The target is a universal stress protein from an unclassified Leifsonia, possibly a single domain of it.

Target sequence: MNDRGHGHGPVLVGIDGSTGALAALREAVILAEAFRRPLEAVAVWQPSTSMYDAYYPDAESSPRSVALRNAREASTAAFGAKPPDWFSTRAQQGNPGAVFVEASRTASYLVLGSRGRGGLTTALLGSVSVHCASHARCPVLIVGPDVAETM

The site combines a helix face, running from target E27 to F35, with an exposed strand edge at V140 to V143 and the segments nearby. The binder, a 68-residue miniprotein, rests helices on the first and pairs its fourth strand with the second.

Starting binder: MPRLSFVNLDNLEFVDEEGEDYVDPEELAELYEKDPKEFYKRLIEIAKKRGGVYFENPGLKIYLRVFN

In silico complex, binder last:
């Protein structure tokens, strides 16, 4: 249960509906192809404290429904109507940092978008990216914003 | 201009290094444009030696951390 076993798992990429996550997905595709690994896009959601969401968990505004839509839209943006058989998506309940650190134990690479204006100072990285860079059990690629025209 | 820096293992600040293992960031930028799969293979090998690497080019800013 150490780093040697992680080289054979999928490439993981985090999805949250942002343009930064889509840029990360584009680079994750290249990485997965370079190393001939499957790619899994993971959209993480947390339960709402809203009683509306507790009573109507399938409503389109619920956190779970938003995560499912983000994963579907990311797939369409990357591959159109027919993604390749080595690509998959899922929505995962949990705290994003914890979810990605746990998933990294069996992944070959973890790819996340940056949340800043650019550069890789701590002021320009989101807390999830910093946490994963420090605690993930596989290599971590953090991708800054791409030029706007690619979105 | 493309830029390549090496990251201190104890934090996310990047550190420029000089020496016998110099890697020309312009050659890496050209490689990304020509063959992005090979770019990542090359970048991973660089990061394995150093623990982490930051690469900056117009339209692409990436940080890669690898532990042995």
């Amino acid at each position: 249960m150490n780093d040697r076993g992680h080289g054979h798992g999928p490439v993981l990429v985090g999805i949250d509906g942002s343009t930064g996550a889509l840029a990360a997905l584009r680079e994750a595709v290249i990485l997965a192809e370079a190393f001939r690994r499957p790619l899994e896009a993971v959209a993480v959601w947390q339960p709402s404290t809203s009683m509306y969401d507790a009573y109507y968990p399938d409503a389109e505004s619920s956190p779970r429904s938003v995560a499912l839509r983000n994963a579907r839209e990311a797939s369409t943006a990357a591959f159109g109507a027919k993604p390749p058989d080595w690509f998959s998506t899922r929505a995962q309940q949990g705290n994003p940092g914890a979810v990605f650190v746990e998933a990294s134990r069996t992944a070959s690479y973890l790819v996340l978008g940056s949340r800043g204006r650019g550069g890789l100072t701590t002021a320009l990285l989101g807390s999830v990216s910093v946490h994963c860079a420090s605690h993930a059990r596989c290599p971590v690629l953090i991708v800054g914003p791409d030029v706007a025209e690619t979105m | 201009m493309p830029r390549l820096s090496f990251v201190n293992l104890d934090n996310l600040e990047f550190v420029d290094e000089e020496g016998e293992d110099y890697v020309d960031p312009e050659e890496l930028a050209e490689l990304y444009e020509k063959d992005p799969k090979e770019f990542y293979k090359r970048l991973i090998e660089i990061a394995k030696k150093r623990g982490g690497v930051y690469f900056e080019n117009p339209g692409l800013k990436i940080y890669l951390r690898v532990f042995n």

All structures and binding changes here are computed, not measured. Each design is made from the working design, the best so far, and compared with it.

## Design 1: L12K/Y40L/K61V

Binder Y40, in the second helix, hydrogen-bonds to target E27 and packs against E27, I30, L31 and L141. Binder K61 makes a backbone hydrogen bond with target G144, while binder L12 has no steady contact. Is L12K/Y40L/K61V a stronger binder?

Prediction: No, weaker. The pose shifts, and L40 retains only target I30 and L31. V61 adds packing on target G144 and P145, and K12 makes no steady contact. Losing tyrosine's reach and hydroxyl is a plausible cause.

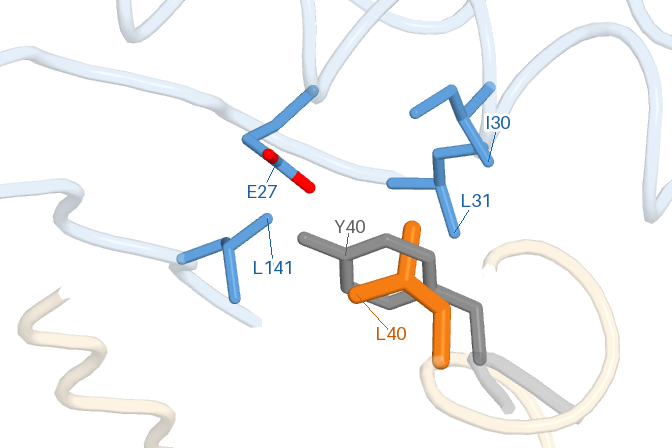
Y40L beside target E27, I30, L31 and L141, with the old side chain gray, the new one orange and target residues blue. Only one of the repeated predictions is pictured each time, with dashes for its possible hydrogen bonds; the text goes by what most predictions agree on, which may be fewer bonds.

## Design 2: L60I/L64F/F67L

In the binder's fourth strand, L60 touches target E27 and L64 touches target L141. Binder F67, in the tail, has no steady partner. Is L60I/L64F/F67L a tighter or a looser binder?

Prediction: Looser. I60 keeps its contact, L67 grazes target A136 and R137, and F64 spreads across target Y109 and P139 to L141. Binder I62 loses target V143, so the ring may disturb the strand's fit.

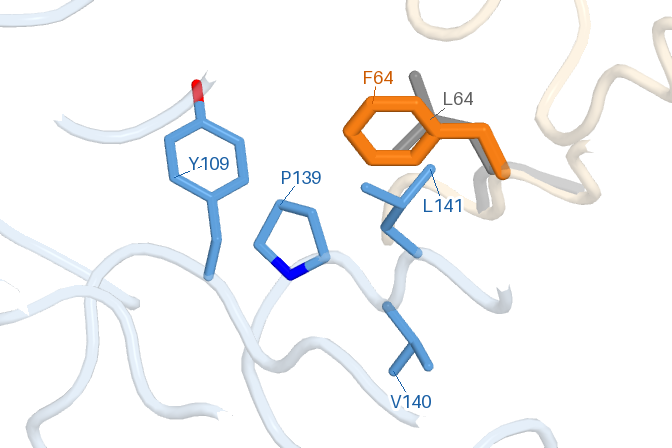
L64F with target Y109, P139, V140 and L141.

## Design 3: K37W/K41V

On the binder's second helix, K37 lies against target E33 and A34, and K41 against target A34 and F35. Does K37W/K41V enhance binding?

Prediction: No, binding is diminished. W37 adds target I30 and a hydrogen bond to E33, while V41 retains only target F35. Valine's short reach and poor suitability for helices may outweigh those additions.

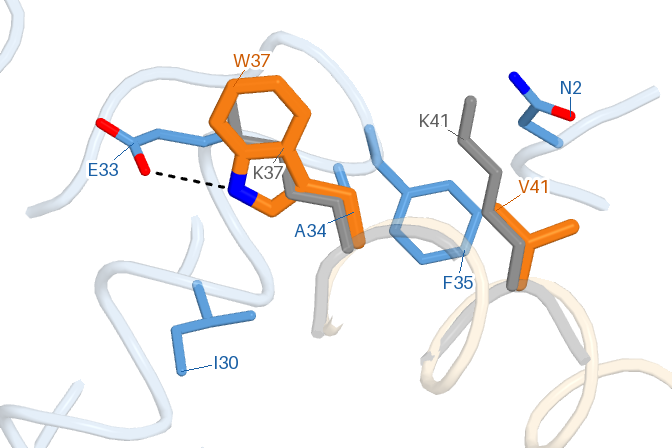
K37W/K41V near target I30, E33, A34 and F35.

## Design 4: I62F/R65K

Binder I62 packs against target L141 and V143. Binder R65 pairs backbones with target V140, and both touches A133 and hydrogen-bonds to its backbone. Which way does binding move with I62F/R65K?

Prediction: Downward. The pose shifts, F62 only brushes target V143 and G144, and K65 loses both hydrogen bonds. The ring may be too bulky for close strand pairing, though either replacement could be responsible.

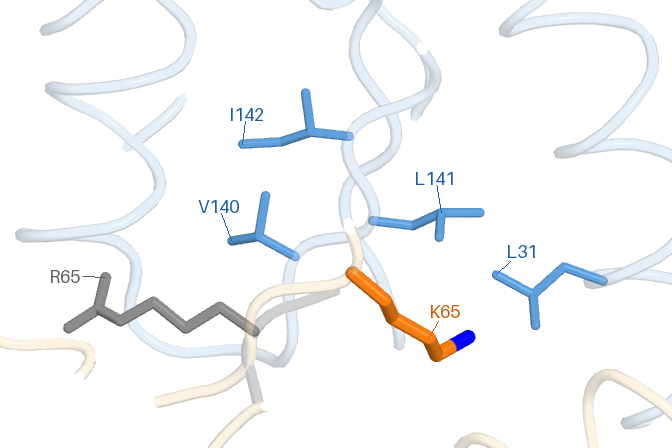
R65K near target V140, L141 and I142, with the old binder laid onto the new pose.

## Design 5: Y63F/L64E/F67A

Binder Y63 packs and pairs backbones with target I142. Binder L64 covers target L141, and binder F67 has no steady contact. Does Y63F/L64E/F67A bind more tightly than the working design?

Prediction: No, binding is far weaker, and the pose shifts. F63 adds target L120 and A67 touches target C138. E64 trades its packing for a hydrogen bond to target Y109, and placing a charge in this nonpolar patch is probably costly.

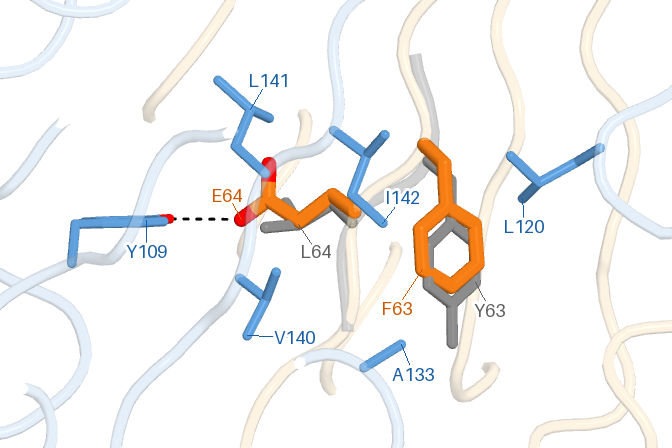
Y63F/L64E with target Y109, L120, L141 and I142.

## Design 6: Y32N/Y40K

Binder Y32, in the first helix, and Y40 both hydrogen-bond to target E27 and lie against it. Y40 also covers target I30, L31 and L141. Would Y32N/Y40K be a stronger or a weaker candidate?

Prediction: Much weaker, it seems. No reliable arrangement of the complex emerges, so new contacts cannot be assigned. Lysine might attract target E27, but it probably cannot replace a ring among nonpolar side chains.

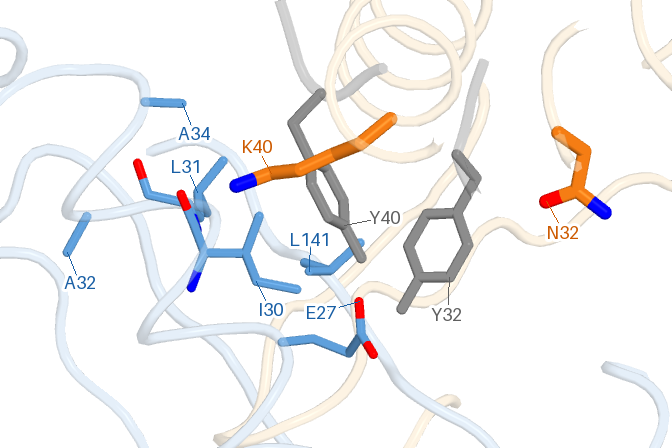
Y32N/Y40K laid onto the earlier design's pose, near target E27, I30, L31 and L141.

## Design 7: Y63I/F67P

Binder Y63 contacts target I142 through both packing and backbone pairing, while F67 lacks a steady partner. Is Y63I/F67P a stronger binder?

Prediction: Yes, stronger. I63 keeps the backbone bond and packs against target L124, P67 settles on target C138 and P139, and binder Y32 gains target I30. Isoleucine suits strands and proline may steady the tail, but their contributions are not separated. This becomes the working design.

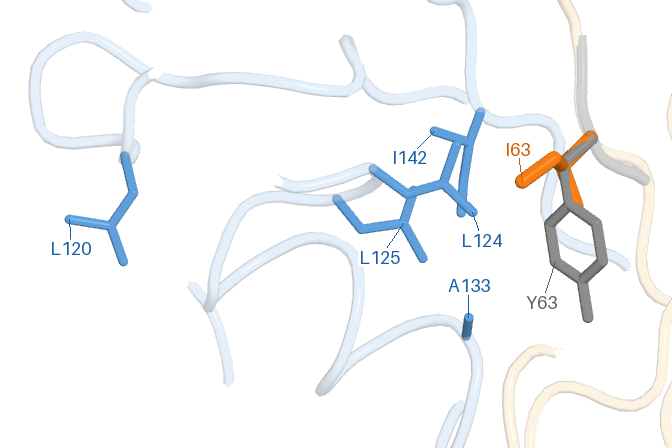
Y63I with target L124, L125 and I142.

## Design 8: L12F/K37A/K61R

Binder L12, in the second strand, now grazes target L125. Binder K37 touches target E33 and A34, and binder K61 pairs with the backbone of target G144. Is L12F/K37A/K61R tighter or looser than the working design?

Prediction: Neither; affinity is about the same. F12 reaches target L125 and V130, R61 adds target V147, and A37 keeps only target A34. These changes may cancel, or each may matter little.

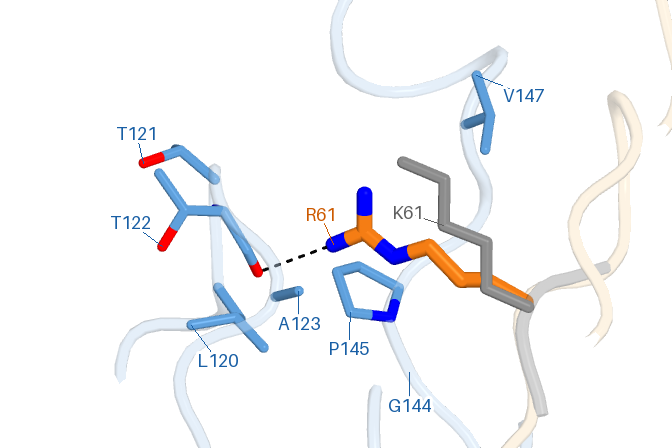
K61R near target G144, P145 and V147.

## Design 9: K37I/K61Q

Binder K37 rests on target E33 and A34, and binder K61 bonds to target G144 through its backbone. Is binding enhanced by K37I/K61Q?

Prediction: No, it is essentially unaltered. Both replacements preserve those contacts, suggesting that neither lysine's charge is needed.

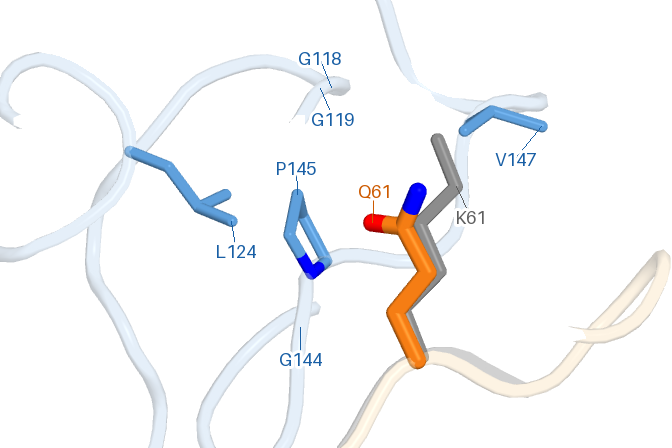
K61Q near target G144, P145 and V147.

## Design 10: K41R/I63E

Binder K41 touches target A34 and F35. Binder I63 touches target L124 and pairs with I142. Which direction does binding take with K41R/I63E?

Prediction: It stays flat. R41 adds a hydrogen bond to target A34's backbone. E63 keeps the pairing but loses target L124, and binder R65 and V66 each lose a contact. The added bond may offset these losses.

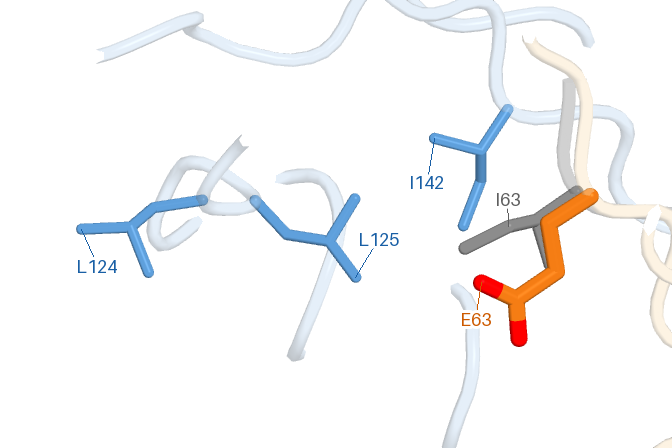
I63E with target L124, L125 and I142.

## Design 11: Y40L/L64Y

Binder Y40 spans target E27, I30, L31 and L141, hydrogen-bonding to E27. Binder L64 also touches target L141. Does Y40L/L64Y bind more tightly?

Prediction: No, binding is far weaker. L40 again loses target E27 and L141. Y64 spreads out as F64 did, while binder Y32, I62 and V66 each lose a contact. A ring at 64 apparently cannot compensate for removing one at 40, and may add to the cost.

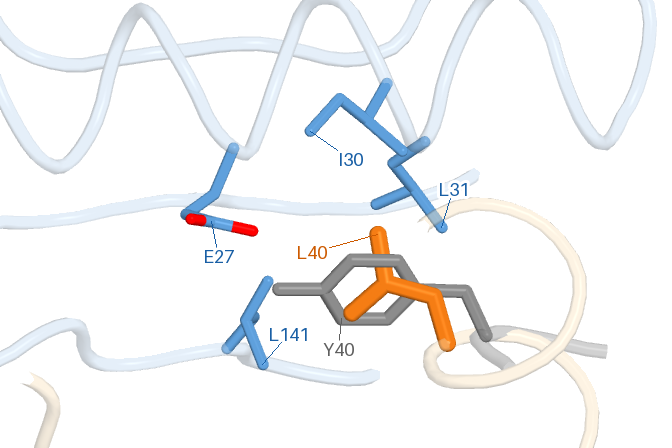
Y40L with target E27, I30, L31 and L141.

## Design 12: K37D/I62L

Binder K37 touches target E33 and A34, and binder I62 touches target L141 and V143. Would K37D/I62L be a stronger or a weaker candidate?

Prediction: Neither; it seems equivalent. L62 keeps both partners, as suits a nonpolar side chain of the same size. D37 retains only target A34, which binder K41 loses. Even charge reversal appears tolerable at 37.

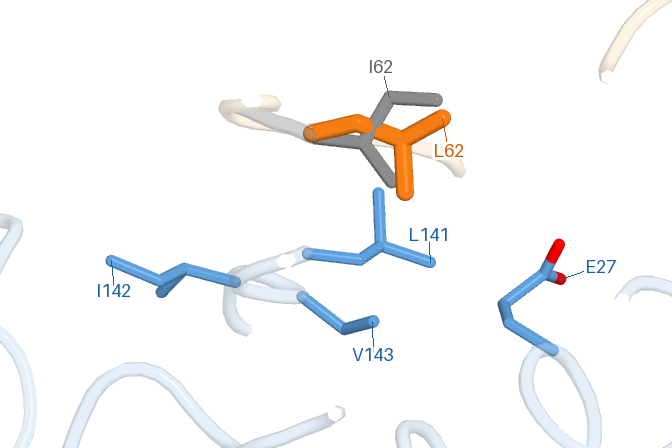
I62L beside target L141, I142 and V143.

## Design 13: L12F/L43F/R65I

Binder L12 grazes target L125, and binder L43, in the second helix, has no steady contact. Binder R65 packs on target A133 and hydrogen-bonds to the backbones of A133 and V140. Is L12F/L43F/R65I a stronger binder?

Prediction: Yes, stronger. F12 covers target L125, V130 and A133, and F43 brushes target L141. I65 gives up the hydrogen bond to target A133 but keeps the packing and strand pairing, while binder P67 gains target R137. F12 and I65 may form a nonpolar cluster together, since F12 brought no net gain in design 8. All three replacements enter the working design.

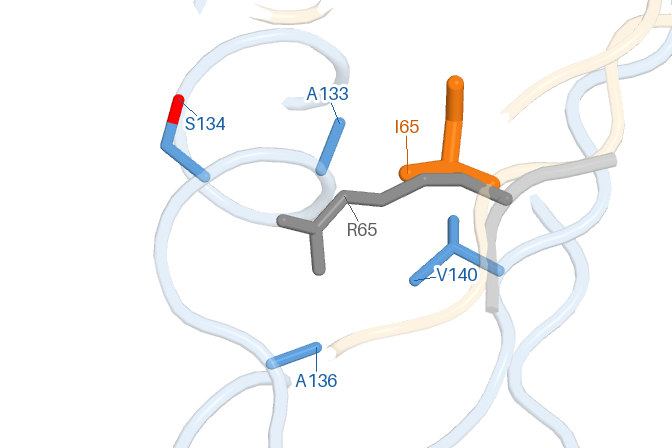
R65I with target A133, S134, A136 and V140.

## Design 14: E13T/Y40R/Y54I

Binder E13 has no steady contact, and binder Y54, in the third strand, touches target L124. Binder Y40 bridges target E27 and the nonpolar I30, L31 and L141. Is E13T/Y40R/Y54I a tighter or a looser binder?

Prediction: Far looser, with no dependable pose. As in design 6, a positive charge at 40 is a likely problem, although the other replacements may contribute.

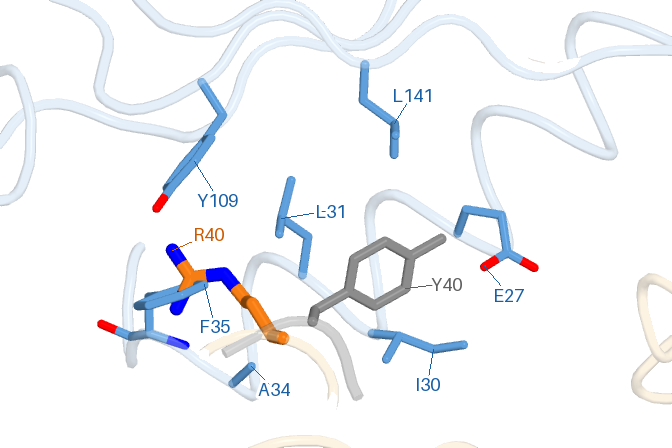
Y40R laid onto the earlier design's pose, near target E27, I30, L31 and L141.

## Design 15: F12P/Y40F/K48A

Binder F12 covers target L125, V130 and A133. Binder Y40 packs on the target helix and L141 and hydrogen-bonds to E27, while binder K48 has no steady partner. Does F12P/Y40F/K48A enhance binding?

Prediction: No, binding is diminished. F40 keeps the packing without the hydrogen bond, P12 and A48 have no steady contacts, and binder I44 loses target P139. The missing hydroxyl, the lost ring at 12 and proline's distortion of a strand could each matter.

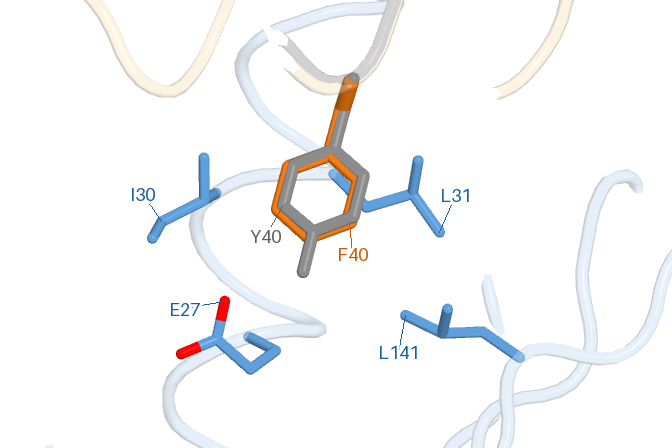
Y40F with target E27, I30, L31 and L141.

## Design 16: I62V/I63V/I65F

Along the binder's pairing strand, I62 touches target L141 and V143, I63 touches target L124 and L125, and I65 touches target A133. Which way does binding move with I62V/I63V/I65F?

Prediction: Nowhere; it stays level. V62 keeps its partners, V63 exchanges target L125 for I142, and F65 adds both. With the backbone bonds intact, the larger ring may simply fill space that valine leaves.

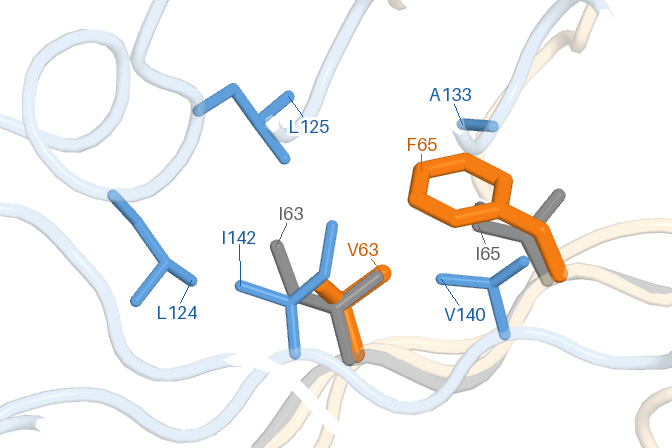
I63V/I65F with target L124, L125, A133, V140 and I142.

## Design 17: I63V/P67G

Binder I63 packs against target L124 and L125, and binder P67 against target R137, C138 and P139. Does I63V/P67G bind more tightly?

Prediction: No, binding is essentially unchanged. V63 loses target L125 but still pairs with I142, and G67 has no steady contact. Proline's packing therefore seems dispensable here.

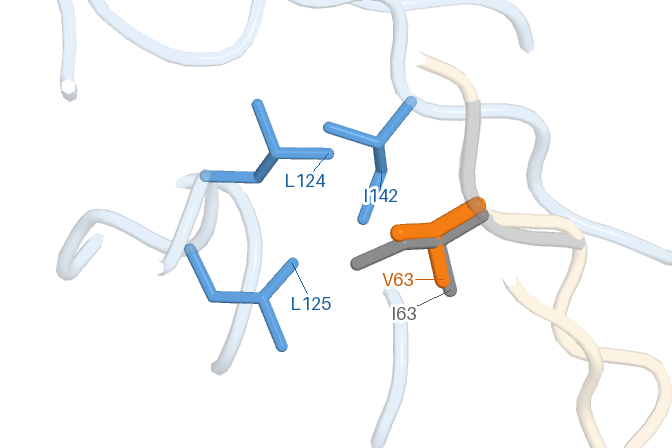
I63V beside target L124, L125 and I142.

## Design 18: F14L/K48E

Binder F14, in the second strand, grazes target L124, while binder K48, in the second helix, lacks a steady contact. Would F14L/K48E be a stronger or a weaker candidate?

Prediction: Neither; it seems equivalent. L14 brushes target L120, E48 hydrogen-bonds to target H6, and binder I44 loses target P139. A bond near the target's probably flexible N terminus may be worth little.

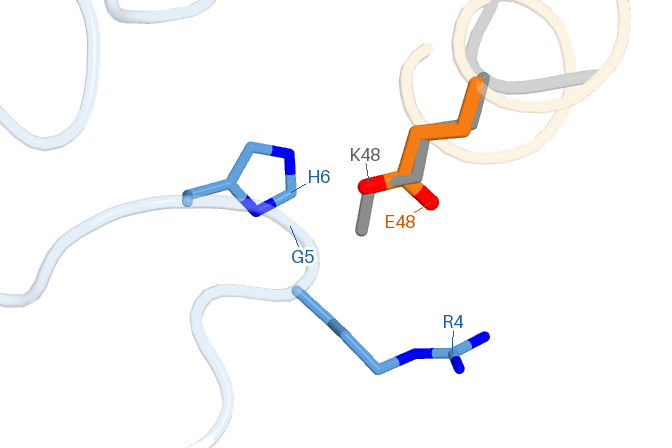
K48E near target R4, G5 and H6.

## What this target wants

Design 13 is the best overall, carrying L12F/L43F/Y63I/R65I/F67P. It is predicted to bind more strongly than the start, with a confidently modelled interface.

Final binder: MPRLSFVNLDNFEFVDEEGEDYVDPEELAELYEKDPKEFYKRFIEIAKKRGGVYFENPGLKIILIVPN

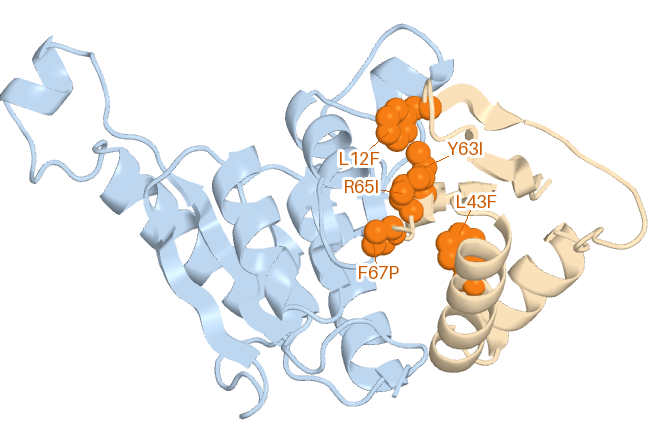
The whole final complex, with the target pale blue, the binder pale orange and side chains that differ from the start as orange spheres.

The predictions favor tyrosine at binder position 40, its ring against target I30, L31 and L141 and its hydroxyl joining binder Y32 at target E27. Every design replacing it fares worse, though always with other replacements present.

They also favor backbone pairing from binder 61, 63 and 65 to target G144, I142 and V140. Modest aliphatic side chains suit binder 62, and leucine suits 64. On the strand's other face, the preferred combination is isoleucine at 63 and 65 with phenylalanine at 12, covering target L124, L125, V130 and A133. Valine or even glutamate can be accommodated at 63, and phenylalanine at 65.

Binder positions 37, 48, 61 and 67 allow some variety, while a long side chain at 41 keeps target A34 and F35 within reach. The models argue against charge or lost ring area at 40, rings at 62 or 64, glutamate at 64 and proline at 12. Extra contacts appear useful only when the strand pairing and the tyrosine's fit survive.